# Nanobody variants against a Devosia CopC domain protein

The target is a CopC domain-containing protein from unclassified Devosia.

Target sequence, possibly one domain of the protein: MHTIIRNLARAAALAIFCVGAQTLPSLAHAELVSSVPAADAVVEVMPEALVLTFSESIEPAFSKIEIVGPDGLAVGGTSFAIDPANGASVIVTLPAGLPDGSYTVDWAAVAADGHKVSGTYSFDVK

Starting nanobody, numbered sequentially rather than by an antibody scheme: QVQLVESGGGLVQAEGSLRLSCLVSGDTVEGNAMGWYRQAPGKQREFVARISRFGSTKYADSVRGRFTISKDNSKKTLYLQMGSLQPEDTAVYYCRLDSDPPYWGQGTQVTVSS

All structures and binding effects here are computed predictions, and experiments might show something different.

## CDR3 at the edge of the interface

The binder's Asp98 only grazes target Ala74. Is the Asp98Ala variant predicted to outperform the starting design at binding?

Prediction: No, it underperforms, and the start remains the working design. The variant has no dependable docking position. So light a contact does not explain the loss, though the aspartate may help hold CDR3 in shape.

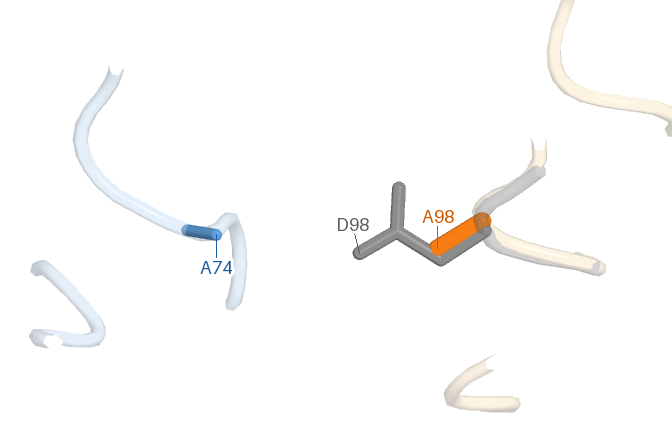
Asp98Ala laid onto the earlier design's pose near target Ala74, with the old side chain grey, the new one orange and target residues blue, as in all the close-ups. Here and below, any dashes link polar atoms that lie close in one sampled model; only those that persist from model to model count as bonds in the text.

## CDR2 against the target's strands

Binder Lys58 rests against target Val68 and hydrogen-bonds to the backbone of target Ser102. Suppose someone swaps in Lys58Glu. Would that be an upgrade for predicted binding?

Prediction: No, a downgrade, so Lys58 stays. The complex can no longer be placed with confidence. Lysine can donate a hydrogen bond to a backbone carbonyl, which glutamate normally cannot, and a negative charge may be unwelcome on a face that includes target Glu66, Asp71 and Asp106.

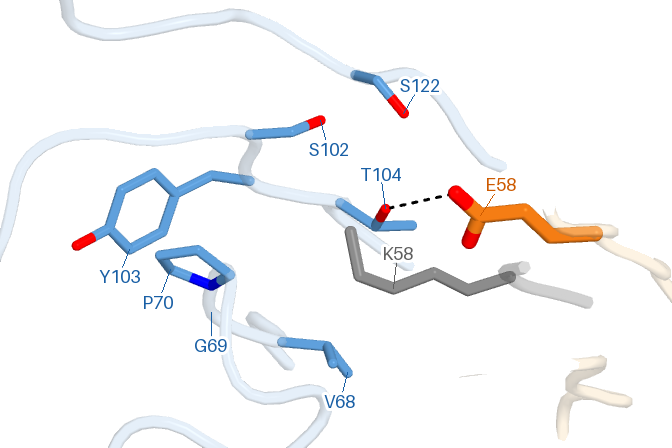
Lys58Glu with nearby target residues, including Val68, Ser102 and Thr104.

The ring of binder Phe54 lies against target Asp106 and Ala108. Is formation of the modelled complex favoured or disfavoured by Phe54Lys?

Prediction: Disfavoured, and the working design is unchanged. No reliable binding arrangement emerges. Lysine might seem a natural partner for target Asp106, but its charged tip probably suits the nonpolar Ala108 poorly, and target Lys64 is also nearby.

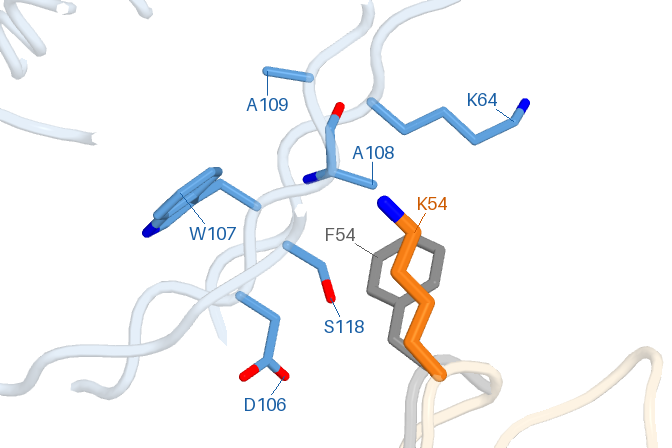
Phe54Lys laid onto the earlier design's pose, near target Lys64, Asp106, Trp107 and Ala108.

Binder Arg53 forms a salt bridge with target Glu66. Is Arg53Asp favourable or unfavourable for predicted binding?

Prediction: Favourable, and this variant becomes the working design. Asp53 gives up the bridge and only brushes target Lys64, so the contacts alone do not account for the gain. One possibility is that a negative charge suits the neighbourhood of that lysine, while binder Arg50 already supplies a partner for Glu66.

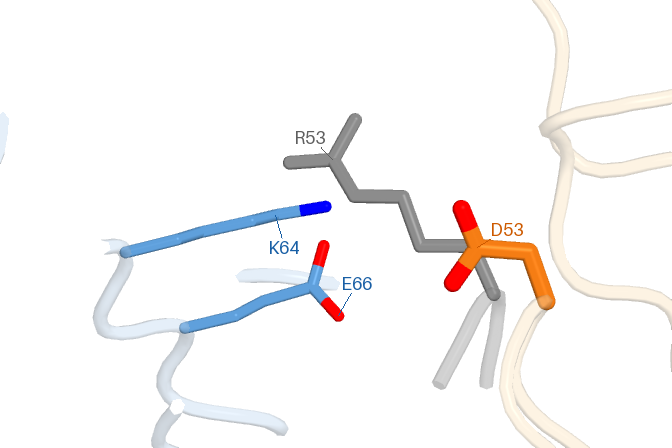
Arg53Asp beside target Lys64 and Glu66.

With Asp53 in place, binder Phe54 leans on target Asp106. Claim: the Phe54Met variant and the working design are predicted to bind about equally. True or false?

Prediction: False; the variant binds better and takes over as the working design. Met54 lies across target Asp106, Trp107 and Ala108. A flexible, unbranched, nonpolar side chain can probably follow this strand more closely than a rigid ring can.

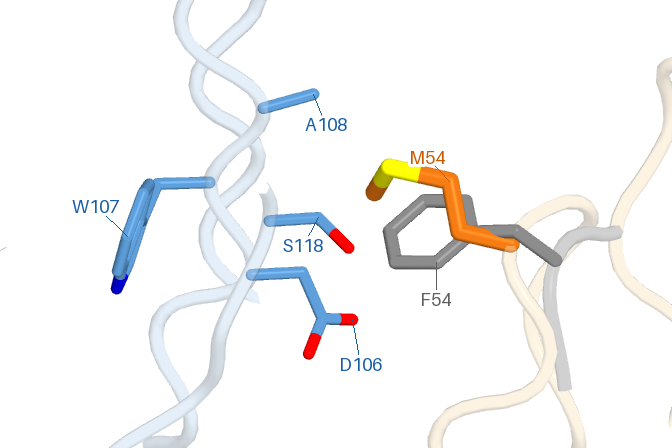
Phe54Met against target Asp106, Trp107 and Ala108.

Met54Trp replaces the binder methionine that covers target Asp106, Trp107 and Ala108. Is this variant expected to outperform the working design?

Prediction: No, it underperforms, and Met54 is retained. Trp54 keeps those contacts, reaches target Lys64 and Glu66, and hydrogen-bonds to Asp106, as binder Ser52 now does too. The longer set of contacts does not explain a loss. The bulky ring may fit awkwardly or shield charged groups from water.

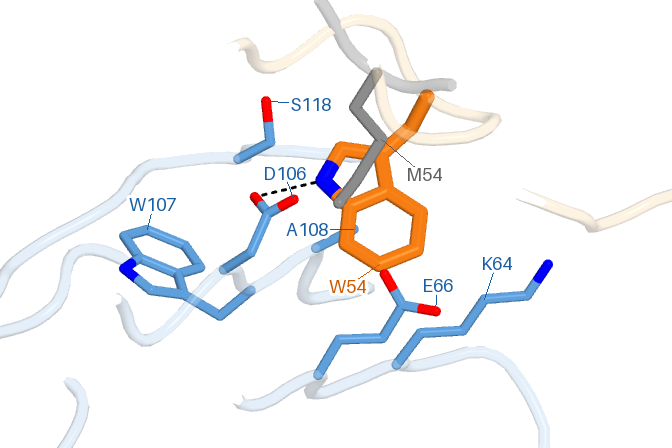
Met54Trp among target Lys64, Glu66, Asp106, Trp107 and Ala108.

In the current working design, binder Asp53 forms a salt bridge with target Lys64. Suppose it is lengthened by Asp53Glu. Would that be a predicted upgrade?

Prediction: No, more of a wash, so Asp53 stays. Glu53 makes no lasting contact with the target, yet the variant fares about as well. This suggests that the negative charge matters more than one particular salt bridge.

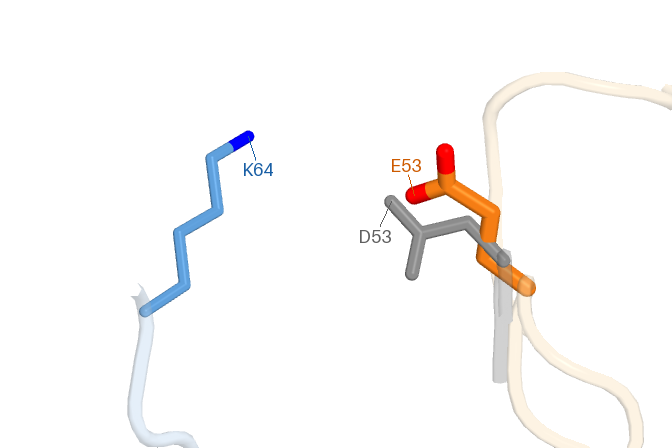
Asp53Glu near target Lys64.

## The arginines facing the target's 66–74 stretch

Binder Arg50, in CDR2, forms a salt bridge with target Glu66, lies against Val68 and hydrogen-bonds to the backbone of Gly72. Is the modelled complex favoured or disfavoured by Arg50Lys?

Prediction: Strongly disfavoured, and Arg50 is kept. The variant finds no well-defined position on the target, although the positive charge is preserved. Arginine's longer reach and flat guanidinium group, which donates hydrogen bonds in several directions, are probably what let it join the target's strand and loop at once.

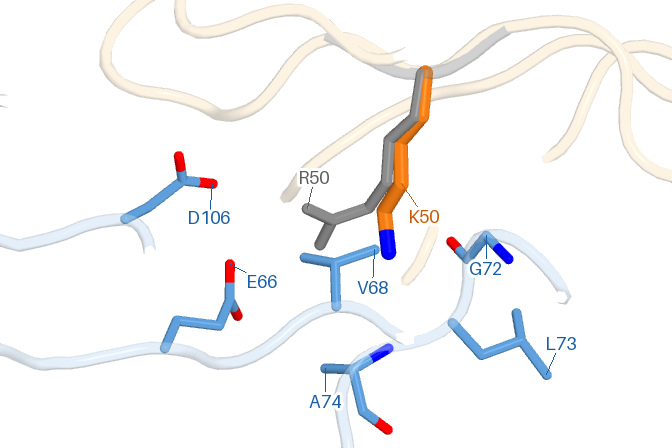
Arg50Lys laid onto the earlier design's pose, near target Glu66, Val68 and Gly72.

Binder Arg96, in CDR3, sits against Leu73 in the target's loop. Is Arg96Gly favourable or unfavourable for predicted binding?

Prediction: Very unfavourable, so the working design keeps Arg96. The docking becomes uncertain. Glycine removes the whole side chain, including the hydrocarbon stem that can cover a leucine, and may also loosen the base of CDR3. This variant cannot separate the two effects.

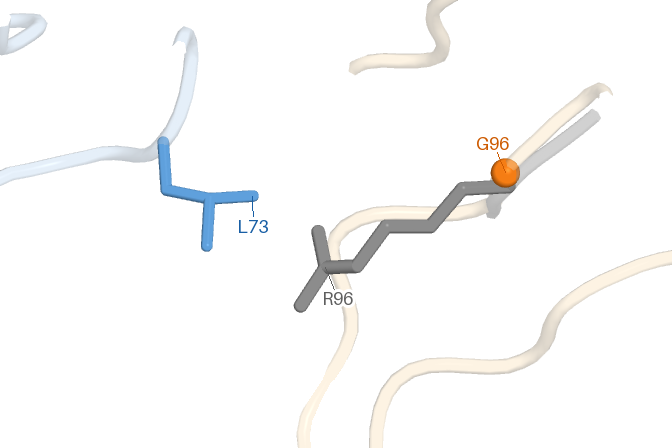
Arg96Gly next to target Leu73.

## CDR2 around target Asp106

Met54Tyr puts a phenol ring where the binder's methionine contacts target Asp106, Trp107 and Ala108. Claim: this variant and the working design are expected to bind about equally. True or false?

Prediction: False; the variant binds worse and is set aside. Tyr54 touches target Lys64 and Ala108 but loses Asp106 and Trp107, and binder Ser56 no longer rests on target Thr120. Phenylalanine, tryptophan and tyrosine have each fallen short of methionine, which suggests that rigid rings fit this spot less well.

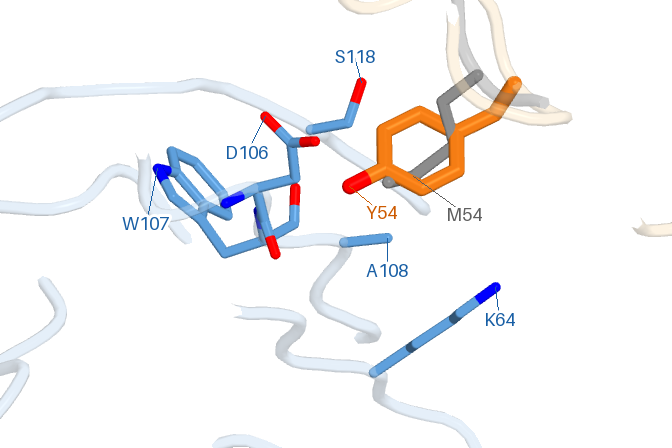
Met54Tyr near target Lys64, Asp106, Trp107 and Ala108.

Binder Ser56 hydrogen-bonds to target Asp106 and sits against target Thr120. Is the Ser56Gly variant predicted to outperform the working design?

Prediction: Yes, by a wide margin, and it becomes the working design. Gly56 makes only glancing contact with Asp106, while binder Met54 now also reaches target Lys64. Glycine takes up little room and allows backbone angles that other residues resist. It may let CDR2 settle closer to the target, which could be worth more than the lost hydrogen bond.

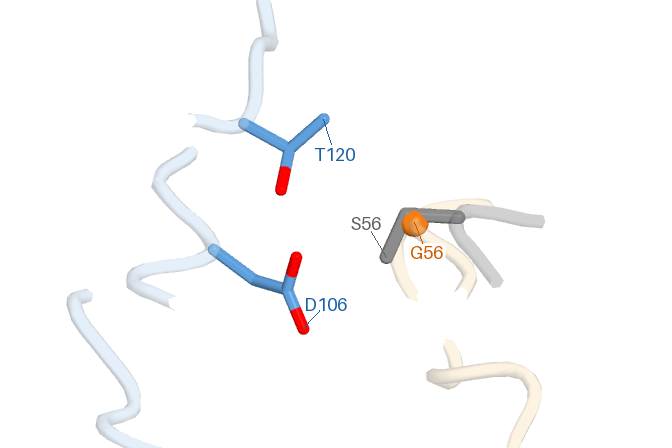
Ser56Gly near target Asp106 and Thr120.

## CDR1

Binder Thr28 has no persistent contact with the target. Suppose someone swaps in Thr28Ser. Would that be an upgrade in the modelled binding?

Prediction: No, it makes little difference, and Thr28 stays. Ser28 is also out of contact, so removing a methyl group here probably leaves the interface undisturbed.

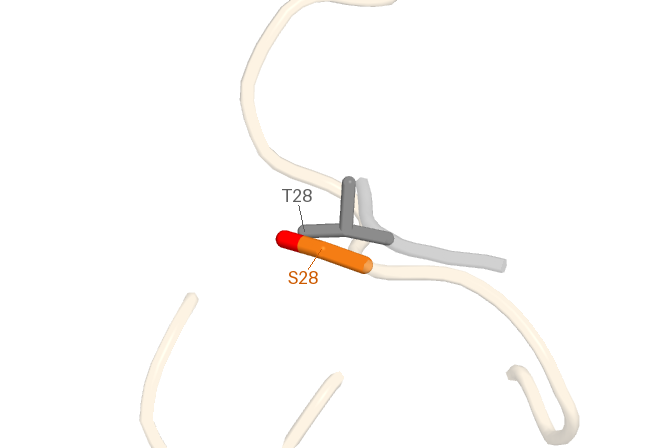
Thr28Ser, with no target residue close enough to be drawn.

Binder Val29 likewise makes no stable contact with the target. Is predicted complex formation favoured or disfavoured by Val29Ile?

Prediction: Neither; formation is essentially unaffected, and Val29 is retained. Ile29 does not engage the target either. A small change between branched nonpolar residues seems to be tolerated in this loop.

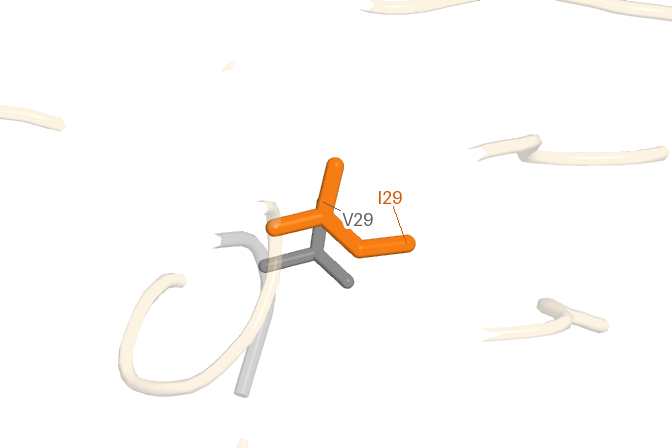
Val29Ile, with no target residue near enough to appear.

## CDR2 and the target's charged residues

Arg50Phe replaces the binder arginine that pairs with target Glu66, rests on Val68 and bonds to the Gly72 backbone. Is it favourable or unfavourable for predicted binding?

Prediction: Highly unfavourable, and Arg50 remains. No convincing placement on the target is found. A phenyl ring could cover the valine but offers neither the salt bridge nor the hydrogen bond. Taken with the lysine variant, this suggests that neither charge nor bulk is sufficient alone.

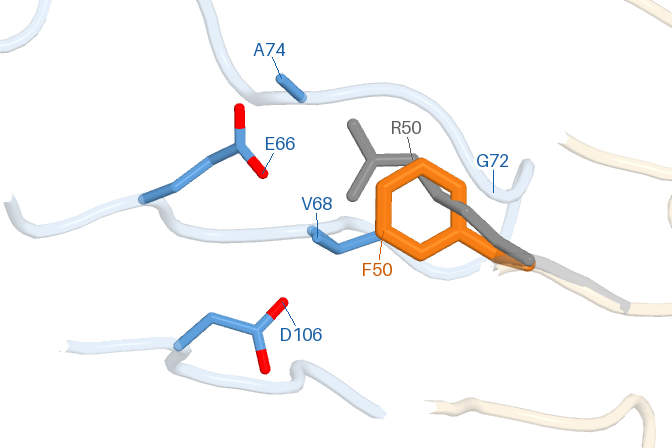
Arg50Phe laid onto the earlier design's pose, near target Glu66, Val68 and Gly72.

Binder Gly56 just skims target Asp106. Claim: the Gly56Arg variant and the working design are predicted to bind about equally. True or false?

Prediction: False; the variant binds far worse, and Gly56 is kept. Its position on the target is poorly defined, despite the possible pairing with Asp106. Glycine also beats serine here, so a lack of room or a need for glycine's backbone freedom is the likely explanation.

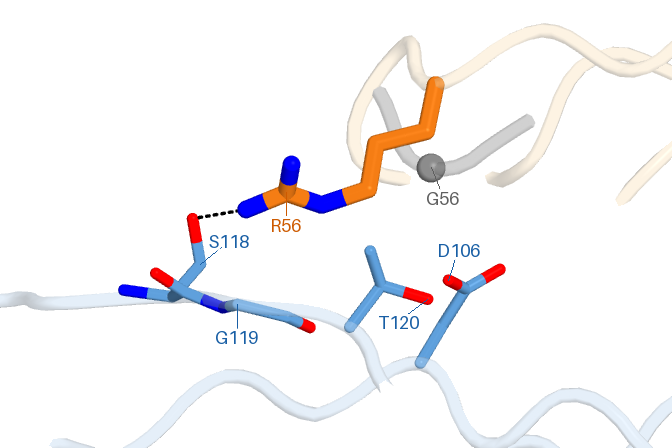
Gly56Arg near target Asp106, Ser118, Gly119 and Thr120.

Binder Asp53 has its salt bridge to target Lys64 but also lies close to the like charge of target Glu66. Is the Asp53Val variant expected to outperform the working design?

Prediction: No, it underperforms badly, and Asp53 stays. Val53 has no sustained contact with the target. Glutamate had none either and was tolerated in an earlier working design, so the lost bridge is unlikely to be the whole reason. Losing the negative charge, or placing a branched nonpolar residue in this loop, may outweigh any relief from repulsion.

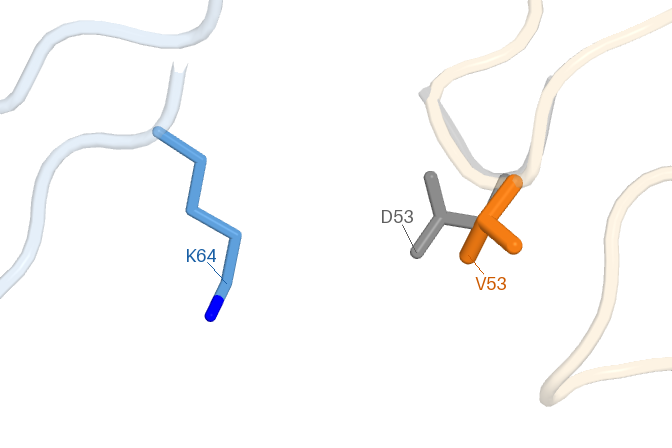
Asp53Val near target Lys64.

## The complex as a whole

The best design is Arg53Asp+Phe54Met+Ser56Gly. It is predicted to bind far better than the start, and its interface is modelled with confidence.

Final sequence: QVQLVESGGGLVQAEGSLRLSCLVSGDTVEGNAMGWYRQAPGKQREFVARISDMGGTKYADSVRGRFTISKDNSKKTLYLQMGSLQPEDTAVYYCRLDSDPPYWGQGTQVTVSS

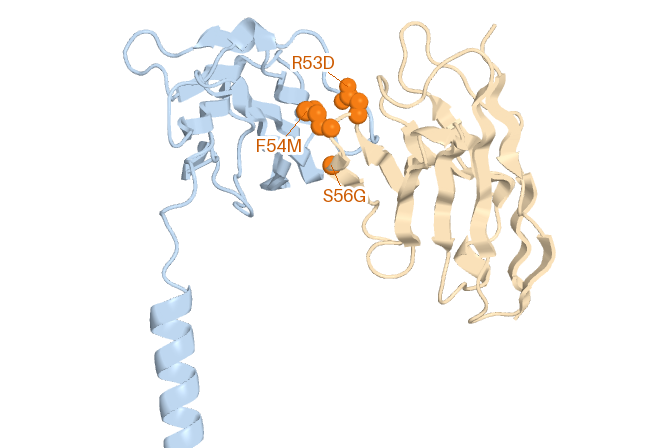
The whole final complex, with the target pale blue, the binder pale orange and the side chains that differ from the start shown as orange spheres.

## What this target wants from a binder

The predictions favour a binder that grips both the target's strands and the loop from Gly69 to Ala74. Binder Arg50 links the two through target Glu66, Val68 and Gly72. Binder Lys58 rests on target Val68 and Thr104 and hydrogen-bonds to Ser102 and Thr104. At the loop, framework Tyr37 bonds to the backbone of target Asp71 and framework Phe47 covers Asp71 and Gly72, though neither framework residue was varied. Arg96 and Asp98 in CDR3 are also worth keeping, since trimming either weakens predicted binding.

Within CDR2, the predictions favour an acidic residue at 53 near target Lys64, a flexible nonpolar methionine at 54 across target Lys64 and Asp106 to Ala108, and glycine at 56. They argue against lysine or phenylalanine at 50, arginine or valine at 53, aromatic rings or lysine at 54, serine or arginine at 56, and glutamate at 58. Conservative substitutions at CDR1 positions 28 and 29 make little predicted difference. Across this interface, fit and local charge appear to be better guides than how many contacts a side chain makes.